# Reshaping a minibinder for a CdiA-CT RNase A domain

The target was a bacterial CdiA-CT RNase A domain-containing protein from Methylobacterium.

Target sequence: MGYTITPAKALFLMRESENHGGHPCTRHIGLSNDQLMQRLRAGDGARDGGIQYISTFTYERDAARAASQAFKNTDKLISTLNRNGKADFPDIRVDEAFKVRFALGGGVREYYVNHMTLVVFRTAEQTGDLFYVKTFYPRPPNELRETPIPGNT

Starting minibinder: SKEEQIKAMEKINDEAYKYLGEYMKDFVTEEEIEELKKLNNQMDFIFRILLSMSPEEQEEYLKENKEEIEKLKKDEEELQKEIDEREKKQ

In silico complex, binder last:
Amino acid sequence: MGYTITPAKALFLMRESENHGGHPCTRHIGLSNDQLMQRLRAGDGARDGGIQYISTFTYERDAARAASQAFKNTDKLISTLNRNGKADFPDIRVDEAFKVRFALGGGVREYYVNHMTLVVFRTAEQTGDLFYVKTFYPRPPNELRETPIPGNT
Amino acid sequence: SKEEQIKAMEKINDEAYKYLGEYMKDFVTEEEIEELKKLNNQMDFIFRILLSMSPEEQEEYLKENKEEIEKLKKDEEELQKEIDEREKKQ
């Protein structure tokens, strides 16, 4: 069962998650090109199919909408949180394509994507925030994952 | 306690819908903000209940409340779609 959540609530949840040790906003919403490249060079990037990347939503509005759609499309979120204390959705589809920015080895580029990574942790709390977003970010489009990159990934 | 859980849920949703009012004030009415908040409170309550249940209890609750949960999801989606369409016109 997914989690029905509005874009406004999803954005607030991501911001509150920073207080619990999550990084959805500071690492993936509204980063400058220089910030993206600095993180990539520092080795902070996610890896998928040999591609190291850092991604960001340019606009907070887009992140809010994408997170809302991602939460609705989760499967077994509640049971996974109960069983494991966390739920990892490494490749979750959203309902629309978002224009987002990726830092790659050759620089920062824009792509339209409709797949995200969402990671959620259970808190220790019983009455406050019951879970928080550890990370949420756009995934690279399939053509980048399926295209051989000579000697550099 | 139950009262503490309800108060925490209400506080979280009150803060969340401050963002909605500031973020979308030109195309969302006060009545729509309150309706979104009401729908979200109902879904959050269900989510909090389910987190306290065993897998067998969760499955029973979802089966017994399927129509209510689907109606809440549909109502939220329809209202959010109408708001989104107004936003696109701006």

Every structure and every change in binding came from computation rather than measurement.

## The target's N-terminal loop and first helix

When Y19F, M53K and K73Q were introduced into the binder, predicted binding improved. On helix 1, F19 kept the tyrosine's contacts with the target's F12 and R15 and added A8 and L11, a largely nonpolar patch that may suit a ring without a hydroxyl. Binder K53 gained a backbone hydrogen bond to target N82, and binder Q73 a hydrogen bond to target T4. The credit could not be divided, and all three swaps entered the parent sequence, the best design so far.

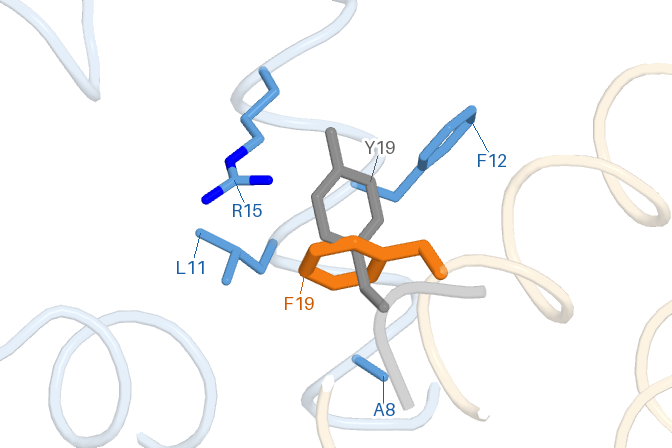
Y19F beside target A8, L11, F12 and R15, with the old side chain gray, the new one orange and target residues blue. Throughout, dashed lines are the polar contacts of just the one model drawn; only those that persist from model to model count as bonds in the text.

With N40Q on helix 2, the binder was expected to hold the target far better. The asparagine had hydrogen-bonded to target K9. The glutamine, one carbon longer, bonded to the backbone of target T4 and T6 and lay against I5 and K9. That extra reach probably let the amide pair with the loop's main chain. Q40 was carried forward.

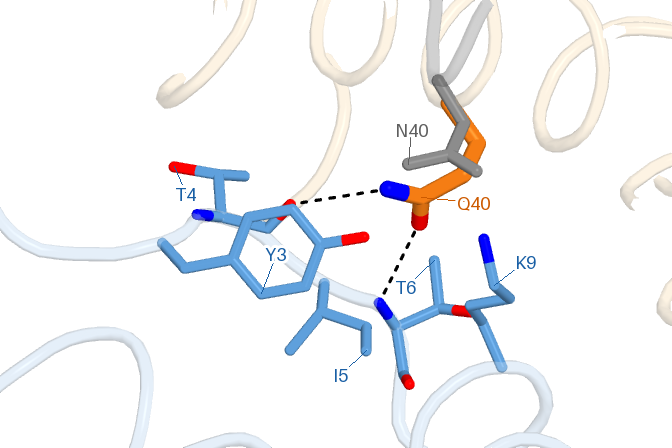
N40Q with target Y3, T4, I5, T6 and K9.

Variant Q73F, on helix 3, behaved as a badly compromised binder in the prediction. The ring still touched target T4 but could not replace the glutamine's hydrogen bond, and binder D44 lost its packing against target Y3. Lost polarity or added bulk may have been responsible. Q73 stayed.

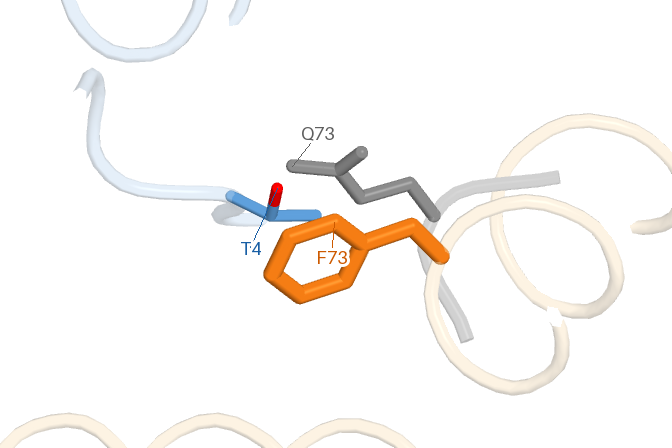
Q73F next to target T4.

## Helix 2 and its neighbors

The variant with F47L, L62Y and E76L was modelled to associate about as readily as the parent sequence. Binder L47 kept target Y3 and I78 but lost the phenylalanine's reach to L77 and F131. Y62 met target M1, as the leucine had. L76 retained target T4 while giving up T6 and a salt bridge to K72. Those contacts looked dispensable, though the swaps could have offset one another. None was kept.

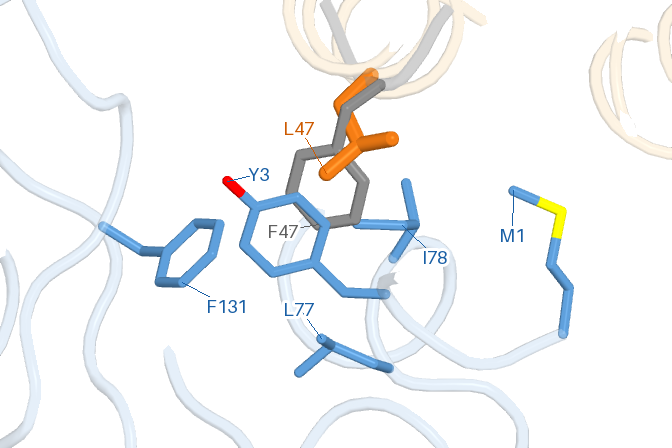
F47L among target M1, Y3, L77, I78 and F131.

Against the parent sequence, Q40I lost heavily on predicted affinity, and no reliable bound arrangement emerged. An isoleucine side chain cannot form the hydrogen bonds that glutamine had made to the target's backbone at T4 and T6, a likely reason for the drop. The swap was discarded.

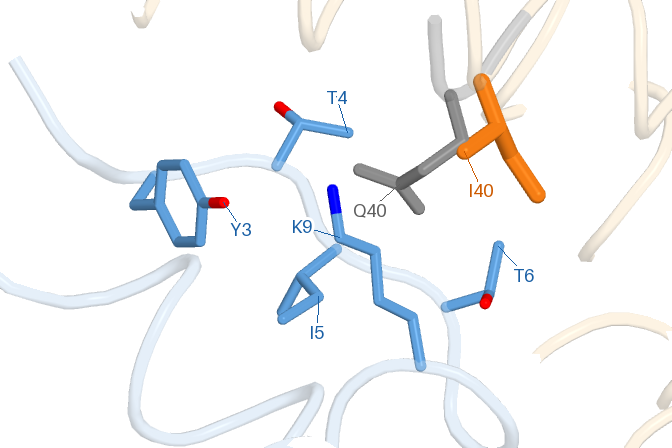
Q40I with target Y3, T4, I5, T6 and K9.

With L20A, R48Q and D84Q in place, computed binding was about the same as for the parent sequence. Binder A20 only grazed target A8, Q48 stayed against target L130 without the arginine's bond to the G128 backbone, and Q84 gave up the salt bridge to target R65. Binder Q40 also lost its bond to the T6 backbone. New packing by binder M9 and I12 along target G128 to L130 may have compensated. The parent sequence stood.

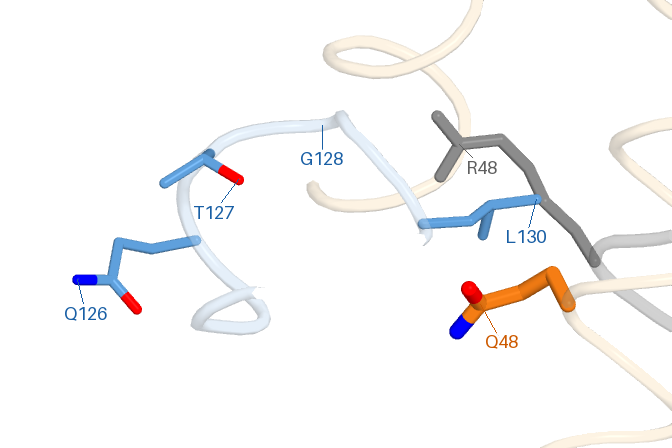
R48Q near target Q126, T127, G128 and L130.

When Q42E, Q73M and Q80M were introduced, predicted binding declined sharply. Binder position 42 had no lasting target contact either way, and M80 rested on target P7 as the glutamine had. M73 lost the hydrogen bond to target T4, and the salt bridge from binder E76 to target K72 disappeared. The echo of Q73F made position 73 a suspect, without isolating it. All three were dropped.

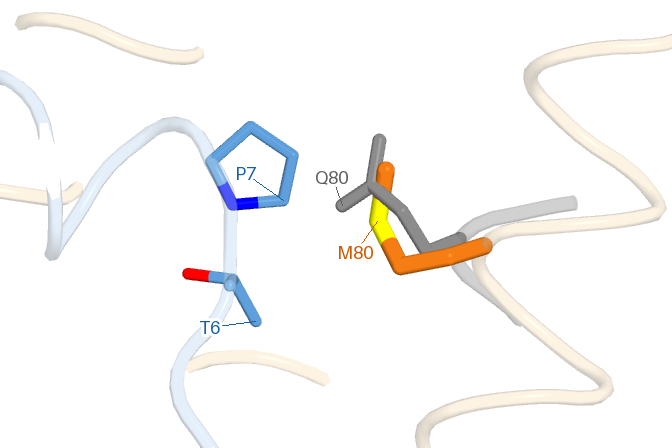
Q80M beside target T6 and P7.

## Around the target's T6

With L36F on helix 2, the binder plausibly bound worse, by the calculation. The leucine had only brushed target T6, whereas the ring settled against it. Elsewhere, binder I12 and F47 gained contacts, but F19 lost target F12. The added bulk may have shifted the fit, though the contacts gave no clear explanation. L36 remained.

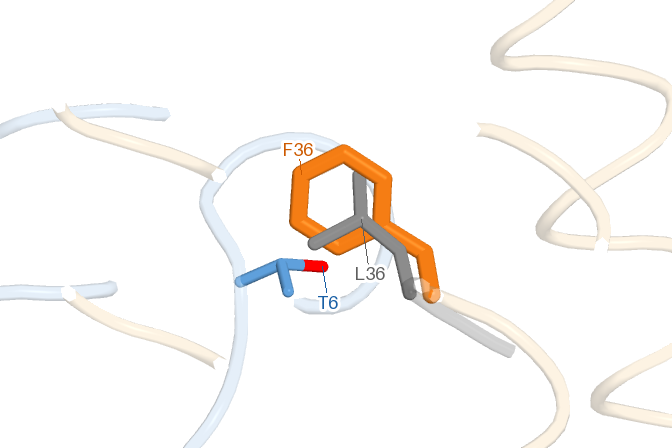
L36F next to target T6.

The variant carrying L50I, K53E and E76I was predicted to be a much poorer binder, with no dependable complex. In the parent sequence, binder L50 had touched target I78, K53 had bonded through backbone to target N82, and E76 had met target T4, T6 and K72. Isoleucine branches near the main chain and suits helices less well than leucine, while K53E reversed a charge. Any of these might have mattered, and none was retained.

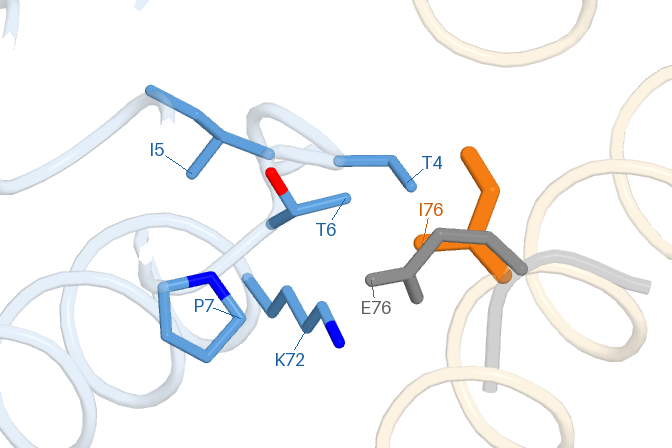
E76I, with the variant laid onto the earlier design's pose, near target T4, I5, T6, P7 and K72.

The variant with Q40W, E76D and E77M was modelled to associate far less readily, again without a trustworthy placement. Tryptophan put a large ring where binder Q40 had bonded to the target's backbone. Aspartate shortened the side chain that had reached target K72, which binder E77 had only skimmed. Given Q40I, losing the glutamine was the likeliest cause, but it was not isolated. The parent sequence was unchanged.

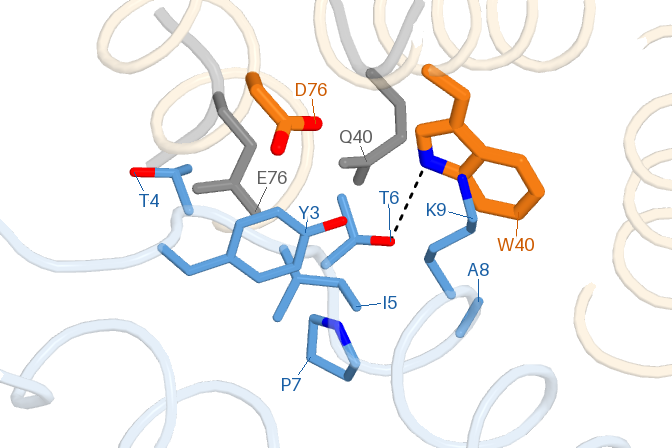
Q40W and E76D along target Y3 through K9.

## The patch around the target's L130

Against the parent sequence, the variant with I12R, F47I and R48L won on predicted affinity. Binder I12 had touched only target G128, whereas R12 also lay against F12 and formed salt bridges with E16 and D129, matching their negative charge. Binder I47 kept target Y3 and I78, trading L77 and F131 for L130. L48 gave up the bond to the target's G128 backbone but offered L130 a nonpolar partner. Binder Q73 lost its hydrogen bond to target T4, so that bond was evidently not essential. The three swaps were carried forward together.

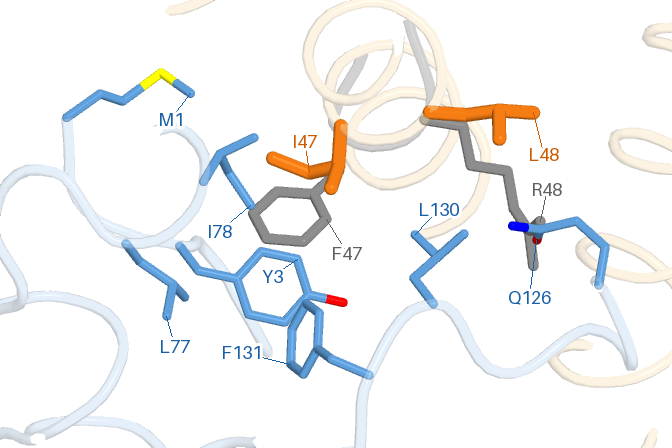
F47I and R48L among target M1, Y3, L77, I78, Q126, L130 and F131.

With K38E, F45L and Q80E in place, computed binding was weaker than for the parent sequence. Binder positions 38 and 45 made no persistent target contact before or after, and E80 still rested on target P7. The contacts did not explain the decline, and the variant was set aside.

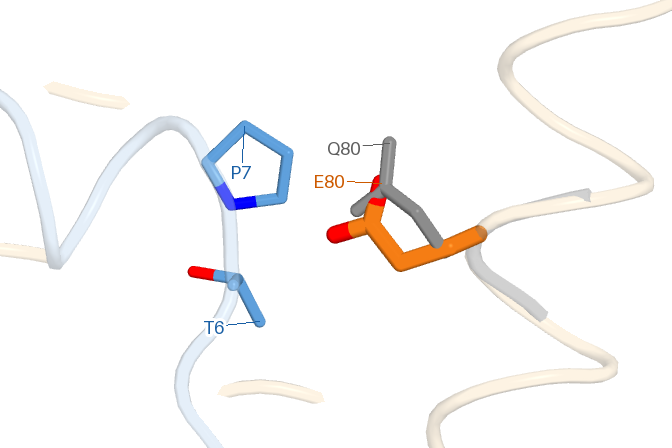
Q80E beside target T6 and P7.

When M9F, Y23H and L51T were introduced, predicted binding fell steeply. Binder F9 gained packing on target G128 and L130, but H23 lost the tyrosine's contact with target L11. The smaller, polar T51 kept target I78, L130 and N82 while losing R122. Binder I47 also let go of target L130, and K53 of target N82. Thinner packing at these sites may have outweighed the new ring. None of the swaps was kept.

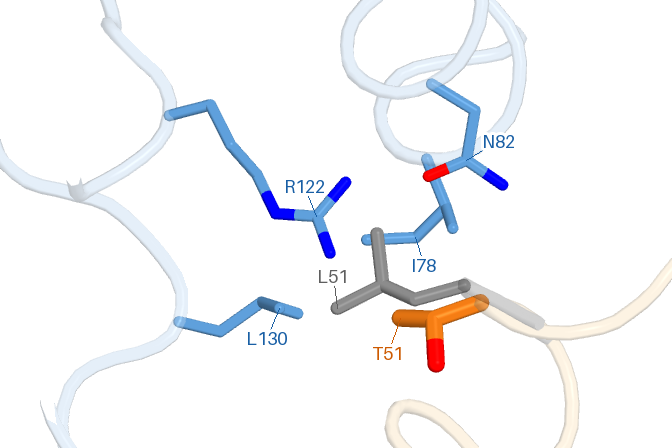
L51T among target I78, N82, R122 and L130.

## Beside the target's Y3, T4 and K9

With L20M, K38E and E76L, the binder was expected to bind better. Binder M20 stayed on target A8, and E38 remained without a steady partner. L76 gave up the salt bridge to target K72 but touched both T4 and T6, whose methyl groups may suit a nonpolar neighbor. Binder E77 also reached target T4. Since E76L had appeared in a tie and K38E in a loss, no swap could claim the gain alone. All three joined the parent sequence.

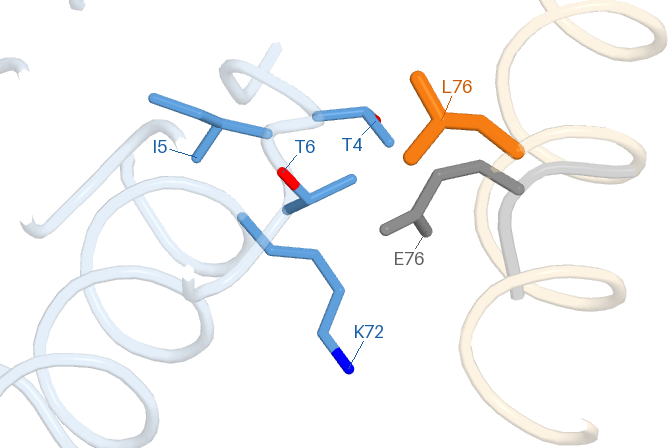
E76L near target T4, I5, T6 and K72.

The variant with N13Q, D44Y and L50I behaved as a far weaker binder in the model. Binder Q13 kept a hydrogen bond to target K9, and position 50 moved from target M1 to I78. Y44 bonded to the target's G128 backbone but gave up the aspartate's hydrogen bond to Y3 and salt bridge to K9. Binder Y17 also lost target T6 and K9. Disruption around K9 was a plausible cause, although L50I had featured in an earlier large loss too. The variant was rejected.

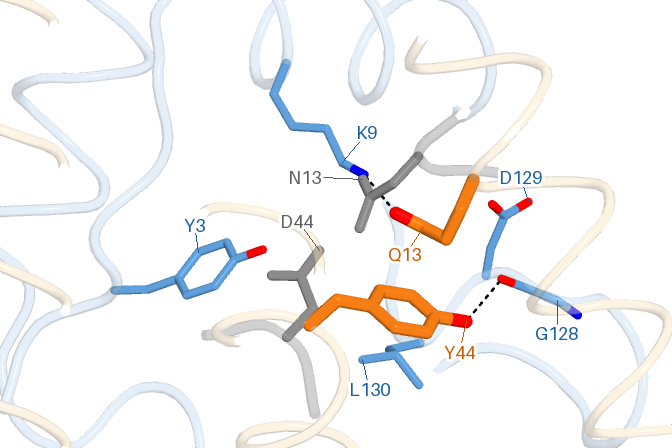
D44Y and N13Q with target Y3, K9, G128, D129 and L130.

## What the target wants

The best design carried I12R, Y19F, L20M, K38E, N40Q, F47I, R48L, M53K, K73Q and E76L. It was predicted to bind far better than the starting minibinder, with a confidently modelled interface.

Final sequence: SKEEQIKAMEKRNDEAYKFMGEYMKDFVTEEEIEELKELQNQMDFIILILLSKSPEEQEEYLKENKEEIEKLQKDLEELQKEIDEREKKQ

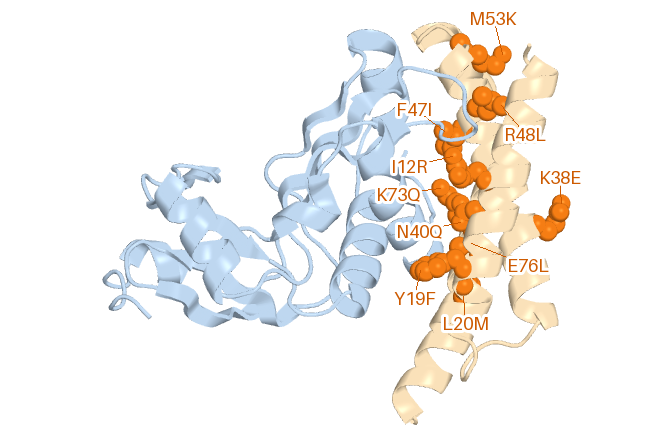
The final complex, with the target pale blue, the binder pale orange and side chains that differ from the start as orange spheres.

The predictions most clearly favored glutamine at binder position 40, long and polar enough to bond to the target's backbone at T4 and T6. They also preferred glutamine to phenylalanine at 73, beside target T4.

The remaining preferences rested on grouped swaps. Around target K9, the favored design held an acid at binder 44 and hydrogen-bonding N13 and Y17. It met target E16 and D129 with arginine at 12, and target L11 and F12 with aromatic rings, F19 on both and Y23 on L11. Aliphatic side chains at 47, 48 and 51 covered target Y3, I78 and L130, while leucine at 76 lay against target T4 and T6.

The predictions argued against isoleucine at binder position 40 and phenylalanine at 36 or 73. Less certainly, they disfavored tryptophan at 40, methionine at 73, isoleucine at 50, a smaller polar residue at 51 and replacing the acid at 44 with a bulky ring.